# Designing an antibody against a YlxR domain protein

An arginine sits beside a proline in a loop of the YlxR domain-containing protein from *Humidesulfovibrio mexicanus*. That loop and its neighboring strands form the site for an antibody Fv. All structures and binding outcomes here are computed predictions, and none comes from an experiment.

Target: MTTAELATGPVRMCCICRQRRAKAELLRHVRAATGEGFVPDPRGIMPGRGLYVCDQGECRERFLRYGDRRKKR

Starting antibody: VH: QVQLVQSGAEVKKPGSSVKVSCKASGYTFTFSLWNWVRQAPGQGLEWMGWIIPFIGVTYYNPKFKGRVTITADKSTSTAYMELSSLRSEDTAVYYCARTRFQTHEVYWGQGTTVTVSS VL: DIVMTQSPDSLAVSLGERATINCRSSQSTLDSNGKNSIEWYQQKPGQPPKLLIYKVSNRASGVPDRFSGSGSGTDFTLTISSLQAEDVAVYYCFHLSPHRMTFGGGTKVEIK

This is the structural model for those sequences.
Amino acid sequence: MTTAELATGPVRMCCICRQRRAKAELLRHVRAATGEGFVPDPRGIMPGRGLYVCDQGECRERFLRYGDRRKKR
Amino acid sequence: QVQLVQSGAEVKKPGSSVKVSCKASGYTFTFSLWNWVRQAPGQGLEWMGWIIPFIGVTYYNPKFKGRVTITADKSTSTAYMELSSLRSEDTAVYYCARTRFQTHEVYWGQGTTVTVSS
Amino acid sequence: DIVMTQSPDSLAVSLGERATINCRSSQSTLDSNGKNSIEWYQQKPGQPPKLLIYKVSNRASGVPDRFSGSGSGTDFTLTISSLQAEDVAVYYCFHLSPHRMTFGGGTKVEIK
Repeated sequence: MTTAELATGPVRMCCICRQRRAKAELLRHVRAATGEGFVPDPRGIMPGRGLYVCDQGECRERFLRYGDRRKKR
Repeated sequence: QVQLVQSGAEVKKPGSSVKVSCKASGYTFTFSLWNWVRQAPGQGLEWMGWIIPFIGVTYYNPKFKGRVTITADKSTSTAYMELSSLRSEDTAVYYCARTRFQTHEVYWGQGTTVTVSS
Repeated sequence: DIVMTQSPDSLAVSLGERATINCRSSQSTLDSNGKNSIEWYQQKPGQPPKLLIYKVSNRASGVPDRFSGSGSGTDFTLTISSLQAEDVAVYYCFHLSPHRMTFGGGTKVEIK
């Protein structure tokens, strides 16, 4: 039985460093409707596959590059 | 219990700026979404923008873009909203509102009255 | 941009009777999964707003079961099945998007 099934709160894996964290300590993102980049979903209410990112600076920086927000169309 | 304490009431002249603070006490500042919402006397609620201190990203209501700046200071657990080039129409109560990641609970500050008069 | 229009602007209802508040969006609020990000807030005089309903029909923690939400697409309803004195307030519908929040104009509920 996994720790997540016995825990009082849900856990998820950071998509960058792959460490497990409490879900409330991860920022959920979904792919933008345009298909390019990611949109933060801090409330966990947007449809689509969720990518969760932890608060480590390296993970946040790497994920921003996945978001492709600096790229021109 | 999470408490959001906003800075005190302000009286401002047209053309000046105001910076309202919202300090969190208790639980974590970083794992939250912070909204700023205002309400003119006798009027409805108006969303101004939000910040996610976790990644430093802000989004603004286009109505206010160019006049509003939202910032956060993680070391003091304080969110800020600055509104520039004040007009009489900016007279309102300004609220901060916090939502923890992946929850539906919204915690509101007590509000800050800003009065803009000549 | 989506405009949220509430009706009526004000509503007077006898204690224990049903109050119904309507909210209409200028365009569909359905996402790709057929869900809507619609919330309802209650605001009493001199107080900040309080979340009542999220995702159209889910009651927030501590909200009495006399409050219910329904609707889809463009038309949404908040119902108070048996109005109580403490329910006198202004009610706002609210649409969430990735970058923006849009409030309706509000509906004032009073005791008749």

Numbering is sequential along each chain, not by an antibody scheme. Antibody residues are marked heavy-chain or light-chain; unmarked residues belong to the target. Each design modifies the best so far, called the incumbent, and its substitutions carry forward only if it takes that place.

## 1. Heavy-chain H104R, light-chain P98T

Heavy-chain His104 in CDR-H3 grazes Arg43 and Ile45, while light-chain Pro98 in CDR-L3 rests against Val39 and Met46. What do arginine and threonine do here?

The pair is predicted to be harmful. The threonine keeps only Met46, the arginine makes little contact, and heavy-chain Gln102 loses its hydrogen bond to Lys23. Positive charge near Arg43 may add to the cost.

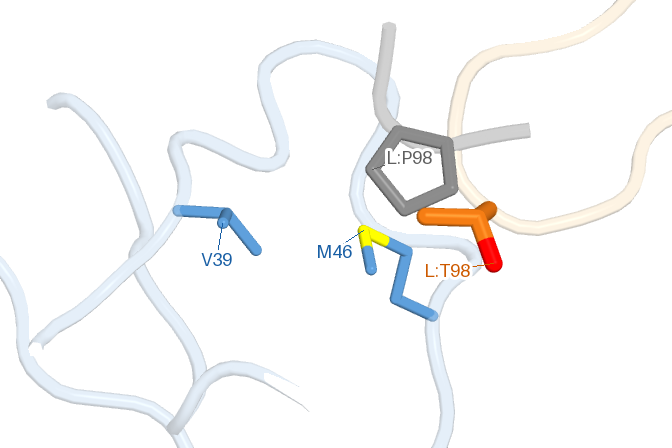
Light-chain P98T beside Val39 and Met46, with the old side chain gray, the new orange and target residues blue. Each close-up shows one of several predicted models, with close polar atoms joined by dashes; the text goes by what most predictions agree on, which may be fewer bonds.

## 2. Heavy-chain F54L/I55H

In CDR-H2, heavy-chain Phe54 covers Leu27, Val53, Cys54, Asp55 and Arg60, and heavy-chain Ile55 meets Leu27 and Arg60. How do leucine and histidine compare?

The calculation disfavors them. Leucine gives up Val53 and Cys54, and histidine gives up Arg60, so thinner packing is a plausible cause.

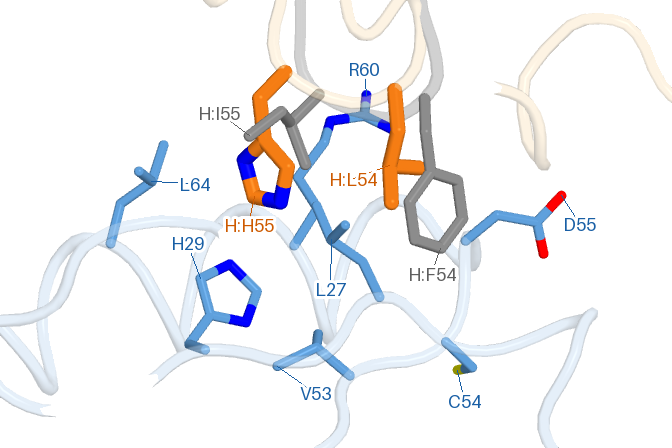
Heavy-chain F54L/I55H near Leu27, Val53, Cys54 and Arg60.

## 3. Heavy-chain I52L/H104F

Heavy-chain Ile52 in CDR-H2 nestles against Leu27, Pro40 and Pro42, whereas heavy-chain His104 is peripheral. What follows from leucine and phenylalanine?

The change is predicted to be neutral. Leucine retains Leu27 and Pro42, and phenylalanine finds no lasting contact. Touching Pro40 from here appears optional.

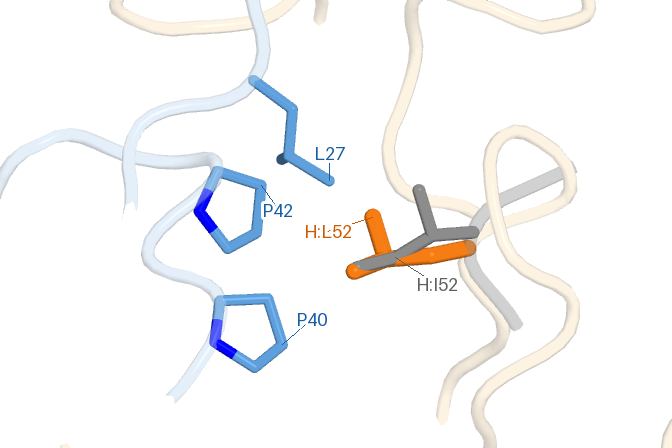
Heavy-chain I52L with Leu27, Pro40 and Pro42.

## 4. Heavy-chain I52W, light-chain S32Y

What if aromatic rings replace heavy-chain Ile52, on its nonpolar patch, and light-chain Ser32, which brushes Pro47 from CDR-L1?

This design is far less likely to bind, by the model, and has no reliable placement on the target. Tryptophan may overfill its space, but neither substitution can be singled out.

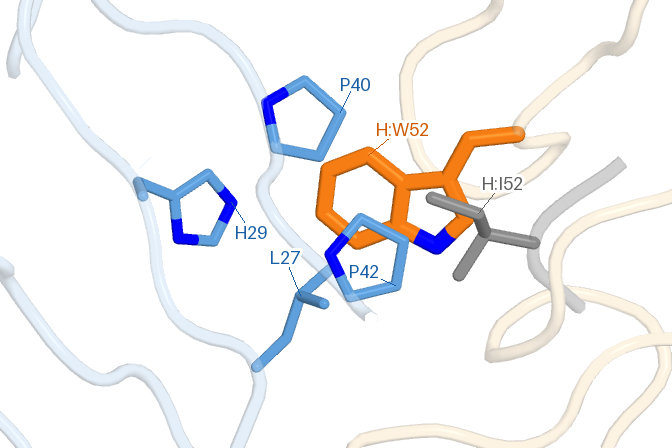
Heavy-chain I52W with Leu27, His29, Pro40 and Pro42.

## 5. Heavy-chain R100G/F101Y

In CDR-H3, heavy-chain Arg100 skims Ala24 and Pro42, while heavy-chain Phe101 lies among Ala24, Leu26, Leu27 and Pro42. How do glycine and tyrosine fare?

They are strongly disfavored by the calculation, leaving the complex too uncertain to describe. Glycine might loosen the loop, or tyrosine might bury its hydroxyl among nonpolar groups.

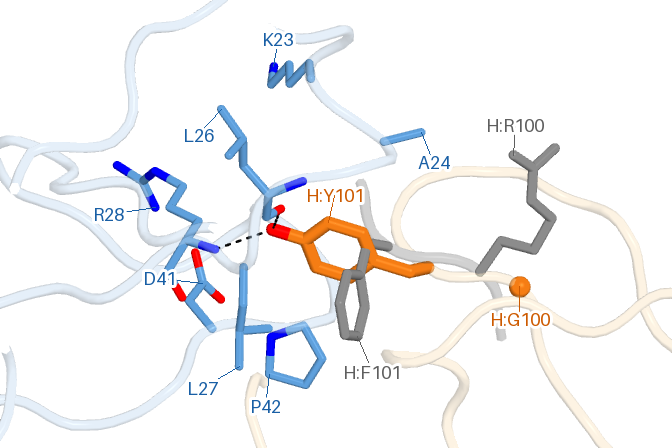
Heavy-chain R100G/F101Y near Ala24, Leu26, Leu27 and Pro42.

## 6. Heavy-chain I52V, light-chain E39L

Heavy-chain Ile52 spans Leu27, Pro40 and Pro42, and light-chain Glu39 in CDR-L1 forms a salt bridge with Arg43. What happens with valine and leucine?

Together they are predicted to be harmless. Valine keeps only Pro42, and the salt bridge disappears. New contacts may compensate: heavy-chain Trp50 meets Pro42, and light-chain Ser32 hydrogen-bonds to the Ile45 backbone.

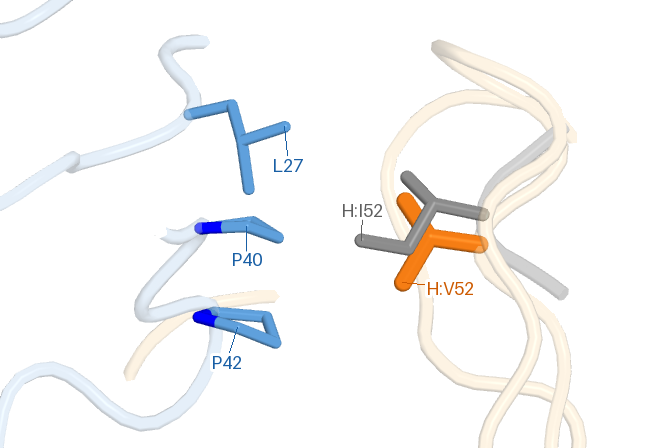
Heavy-chain I52V with Leu27, Pro40 and Pro42.

## 7. Heavy-chain Q102N, light-chain K55R

Heavy-chain Gln102 in CDR-H3 hydrogen-bonds to the backbones of Lys23, Leu26 and Pro42; light-chain Lys55 in CDR-L2 just reaches Ile45. Do two conservative substitutions matter?

They are predicted to stabilize the complex, and this design becomes the incumbent. Asparagine preserves those bonds, the arginine has no persistent contact, and the Arg43 salt bridge drops out. A shorter amide may make the same bonds while giving up less flexibility, though the contacts alone do not explain the gain.

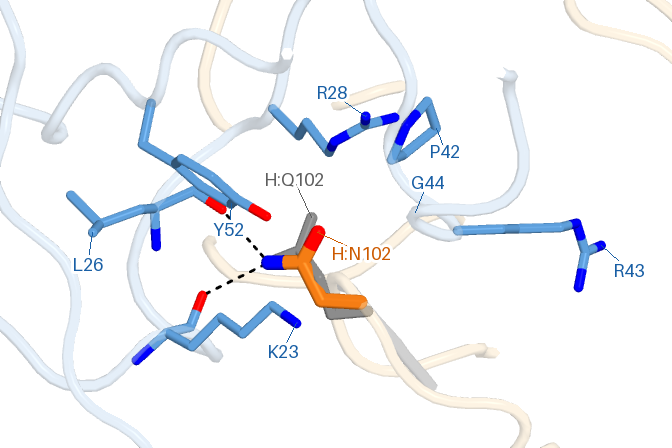
Heavy-chain Q102N among Lys23, Leu26 and Pro42.

## 8. Heavy-chain F31G/F54L

Heavy-chain Phe31 in CDR-H1 leans on Glu25 and Asp55; heavy-chain Phe54 now covers Leu27, Cys54, Asp55 and Arg60. What does removing both rings do?

By the model, binding is about equally likely. Glycine only grazes Ala24, while leucine holds Leu27 and Asp55. The Arg43 salt bridge returns, perhaps offsetting lost packing. Neither ring seems essential.

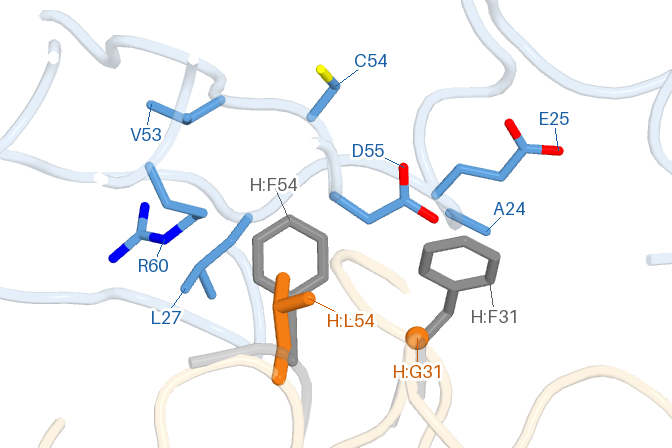
Heavy-chain F31G/F54L near Glu25, Leu27, Asp55 and Arg60.

## 9. Heavy-chain F54Y/R100Y

How does tyrosine serve in place of both heavy-chain Phe54, beside Leu27 and Cys54, and heavy-chain Arg100, now touching Met1?

The calculation disfavors this design. Heavy-chain Tyr54 keeps the packing and hydrogen-bonds to the Cys54 backbone, but the backbone bond to Arg60 goes. Heavy-chain Tyr100 meets Leu6. The new bond may not repay stripping water from the hydroxyl.

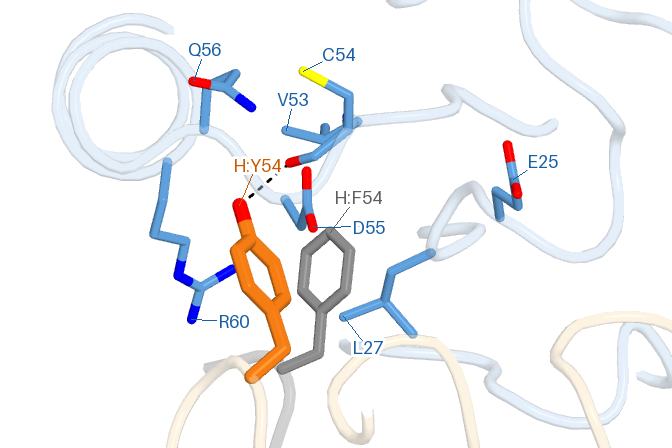
Heavy-chain F54Y with Leu27, Cys54, Asp55 and Arg60.

## 10. Heavy-chain F31W/T103G

Heavy-chain Phe31 lies against Glu25 and Asp55, and heavy-chain Thr103 in CDR-H3 lightly touches Arg43. What comes of tryptophan and glycine?

The combination is predicted to be deleterious. Tryptophan keeps Glu25 and hydrogen-bonds to Asp55, but light-chain Asp31 leaves Pro47. Glycine may also make CDR-H3 too mobile.

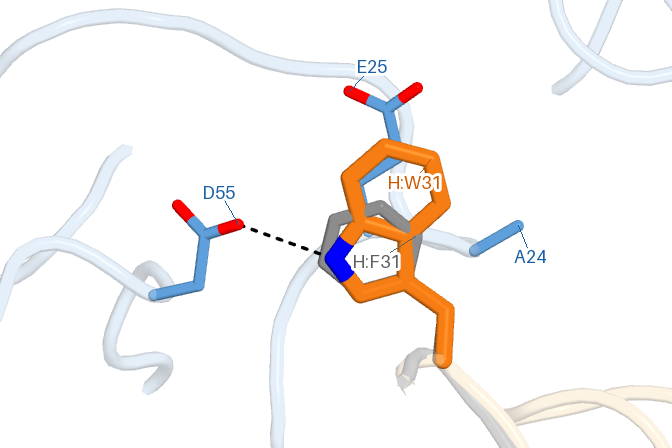
Heavy-chain F31W beside Ala24, Glu25 and Asp55.

## 11. Heavy-chain F54M/Y59H

Heavy-chain Phe54 touches Leu27, Cys54, Asp55 and Arg60, while heavy-chain Tyr59, also in CDR-H2, has no regular target partner. What do methionine and histidine bring?

The calculation favors the pair, making this the incumbent. Methionine holds Leu27, Cys54 and Asp55, histidine stays out of contact, and the Arg43 salt bridge reappears. A flexible nonpolar chain may fit this surface better, although either substitution could be responsible.

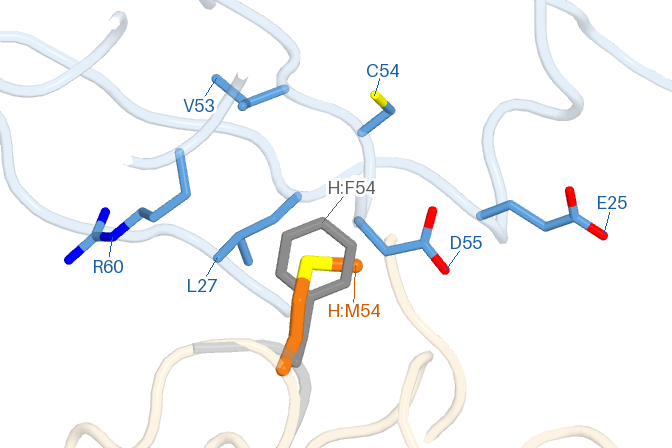
Heavy-chain F54M with Leu27, Cys54, Asp55 and Arg60.

## 12. Heavy-chain M54Y, light-chain N33W

Heavy-chain Met54 sits on Leu27, Cys54 and Asp55, and light-chain Asn33 in CDR-L1 sits on Pro47. How are aromatic replacements received?

They are predicted to destabilize the complex greatly. Tyrosine again bonds to the Cys54 backbone and reaches Arg60, while tryptophan adds Gly48. These extra contacts leave the decline unexplained.

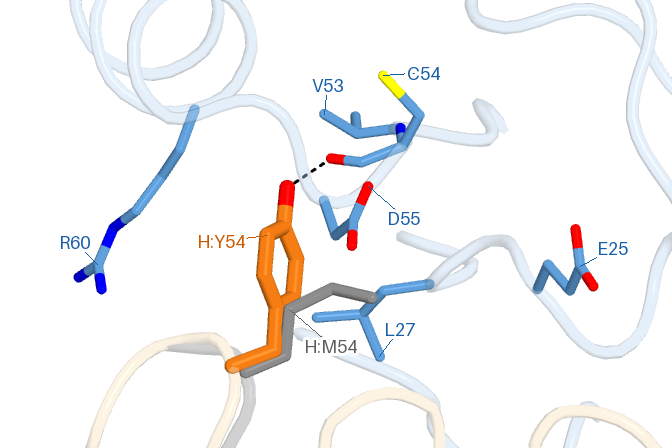
Heavy-chain M54Y with Leu27, Cys54, Asp55 and Arg60.

## 13. Heavy-chain I52M, light-chain S37Y

Heavy-chain Ile52 still meets Leu27, Pro40 and Pro42; light-chain Ser37 in CDR-L1 skims Ile45. What about methionine and tyrosine?

Binding becomes much less likely, by the model. Methionine keeps the same partners and tyrosine settles against Ile45, but heavy-chain Met54 loses Cys54 and heavy-chain Phe101 loses Leu26. The longer side chains may nudge the antibody out of position.

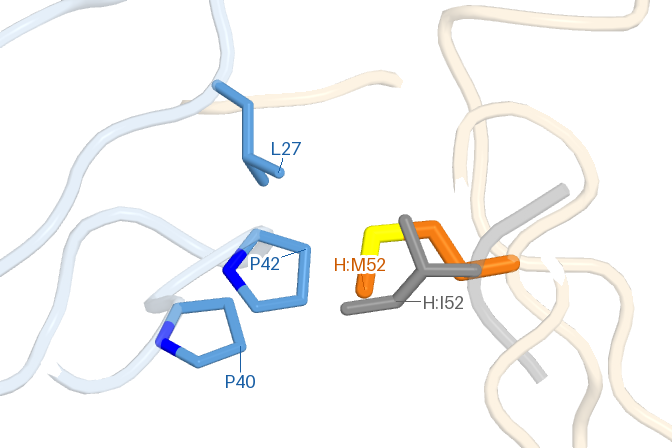
Heavy-chain I52M with Leu27, Pro40 and Pro42.

## 14. Heavy-chain T99L/F101V

In CDR-H3, heavy-chain Thr99 flanks Arg43, and heavy-chain Phe101 contacts Ala24, Leu26, Leu27 and Pro42. What is the effect of leucine and valine?

The pair is predicted to be very harmful. Leucine still meets Arg43, but valine reaches only Pro42, and CDR-H2 sheds contacts too. Valine is probably too small for the space the ring fills.

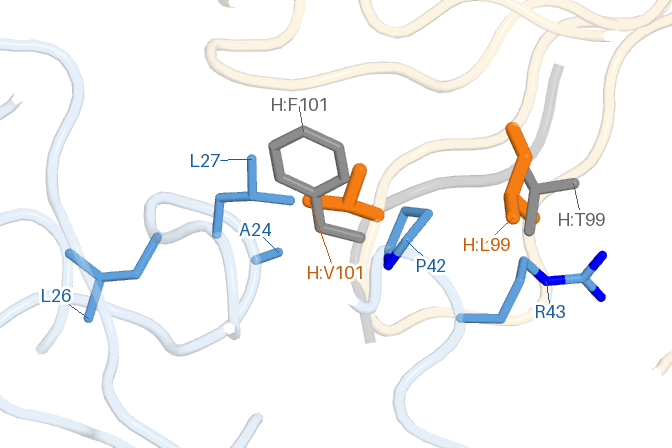
Heavy-chain T99L/F101V near Ala24, Leu26, Leu27, Pro42 and Arg43.

## 15. Heavy-chain I52L/H104R

With heavy-chain Ile52 on its nonpolar patch and heavy-chain His104 brushing Arg43, how do leucine and arginine combine?

The calculation strongly disfavors them. Leucine loses Pro40, as in the neutral design 3, and the arginine scarcely reaches Arg43. Taken with design 1, this suggests repulsion between the arginines without proving it.

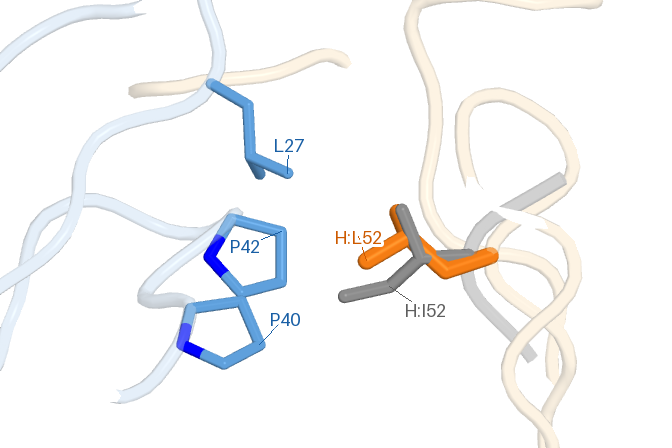
Heavy-chain I52L beside Leu27, Pro40 and Pro42.

## 16. Heavy-chain L33Y/M54F

Heavy-chain Leu33 in CDR-H1 presses against Pro42 and Arg43, and heavy-chain Met54 against Leu27, Cys54 and Asp55. What if they become tyrosine and phenylalanine?

The result is predicted to be highly deleterious, and no dependable arrangement emerges. Because earlier incumbents accommodate that phenylalanine, crowding by tyrosine is the likelier cause.

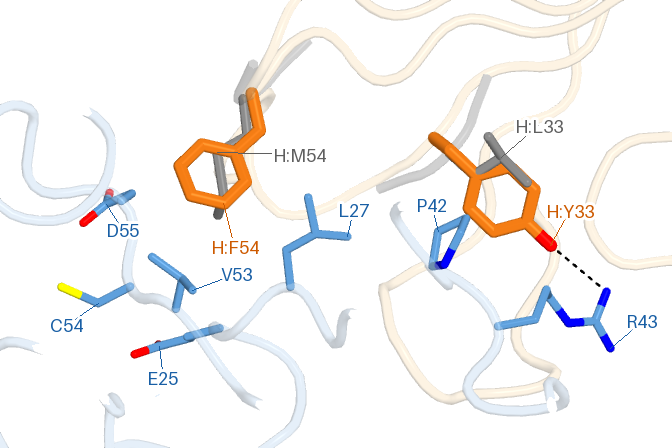
Heavy-chain L33Y/M54F near Leu27, Pro42, Arg43 and Cys54.

## 17. Heavy-chain F31L, light-chain P98I

Heavy-chain Phe31 touches Glu25 and Asp55, and light-chain Pro98 now touches only Met46. Do leucine and isoleucine shift the balance?

They are predicted to be neutral. Leucine keeps both partners, and isoleucine adds Val39, Pro40 and Asp41. Heavy-chain Lys74 also comes near Arg60, where like charges may cancel any benefit.

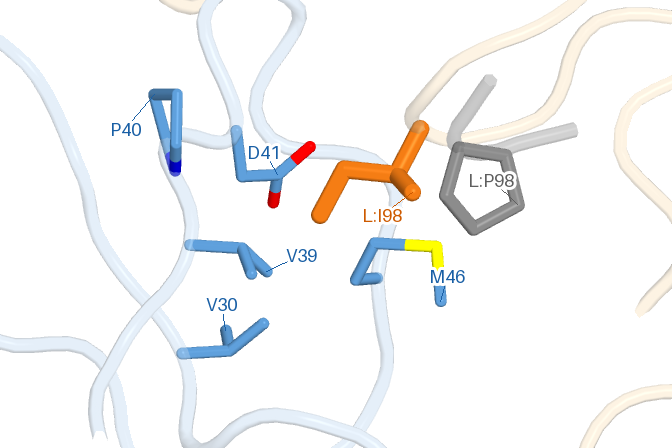
Light-chain P98I with Val39, Pro40, Asp41 and Met46.

## 18. Heavy-chain I52T/T99A

Heavy-chain Ile52 contacts Leu27, Pro40 and Pro42, and heavy-chain Thr99 borders Arg43. How do the smaller threonine and alanine perform?

This design is less likely to bind, by the model. Alanine retains Arg43, but threonine loses both prolines, suggesting that a polar side chain suits this patch poorly.

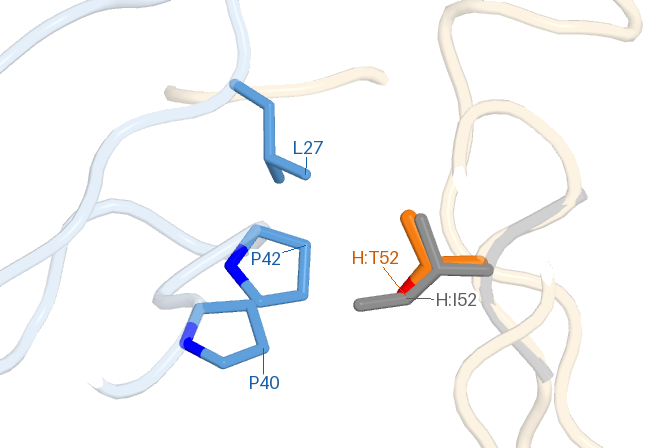
Heavy-chain I52T with Leu27, Pro40 and Pro42.

## The final design and what the target wants

Design 11 is the best overall. It carries heavy-chain F54M/Y59H/Q102N and light-chain K55R, and by the model it is far more likely to bind than the starting antibody, with a confidently predicted interface.

Final antibody: VH: QVQLVQSGAEVKKPGSSVKVSCKASGYTFTFSLWNWVRQAPGQGLEWMGWIIPMIGVTHYNPKFKGRVTITADKSTSTAYMELSSLRSEDTAVYYCARTRFNTHEVYWGQGTTVTVSS VL: DIVMTQSPDSLAVSLGERATINCRSSQSTLDSNGKNSIEWYQQKPGQPPKLLIYRVSNRASGVPDRFSGSGSGTDFTLTISSLQAEDVAVYYCFHLSPHRMTFGGGTKVEIK

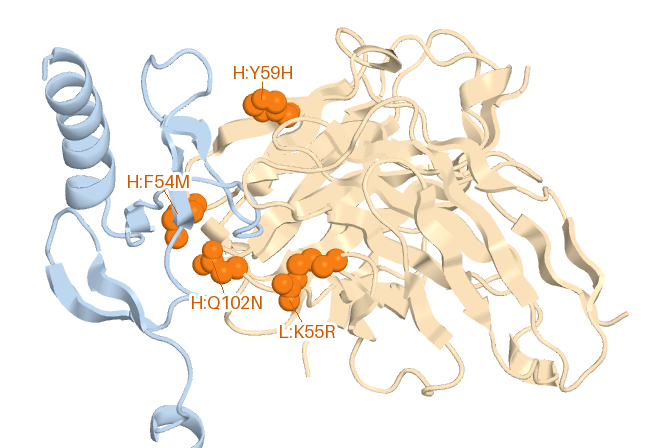
The final complex, with the target pale blue, the antibody pale orange and side chains that differ from the start as orange spheres.

The predictions favor a nonpolar core over Leu27 and Pro42, although paired substitutions make each preference an inference. In the heavy chain, that means phenylalanine at 101, leucine at 33, isoleucine at 55 and a branched nonpolar residue at 52. Methionine is the leading choice at heavy-chain 54, as is asparagine at heavy-chain 102 for bonding to the target's backbone.

Around Arg43, the favored design packs heavy-chain Thr99 and light-chain Leu96, while the salt bridge from light-chain Glu39 appears dispensable. Heavy-chain 31 tolerates smaller residues.

The predictions argue against arginine at heavy-chain 104; tyrosine at heavy-chain 33, 54 or 101; valine at heavy-chain 101; and tryptophan, methionine or threonine at heavy-chain 52. Designs that add glycine to CDR-H3 or large rings to CDR-L1 are also disfavored. Across this site, the calculation seems to reward a close fit more than additional contacts.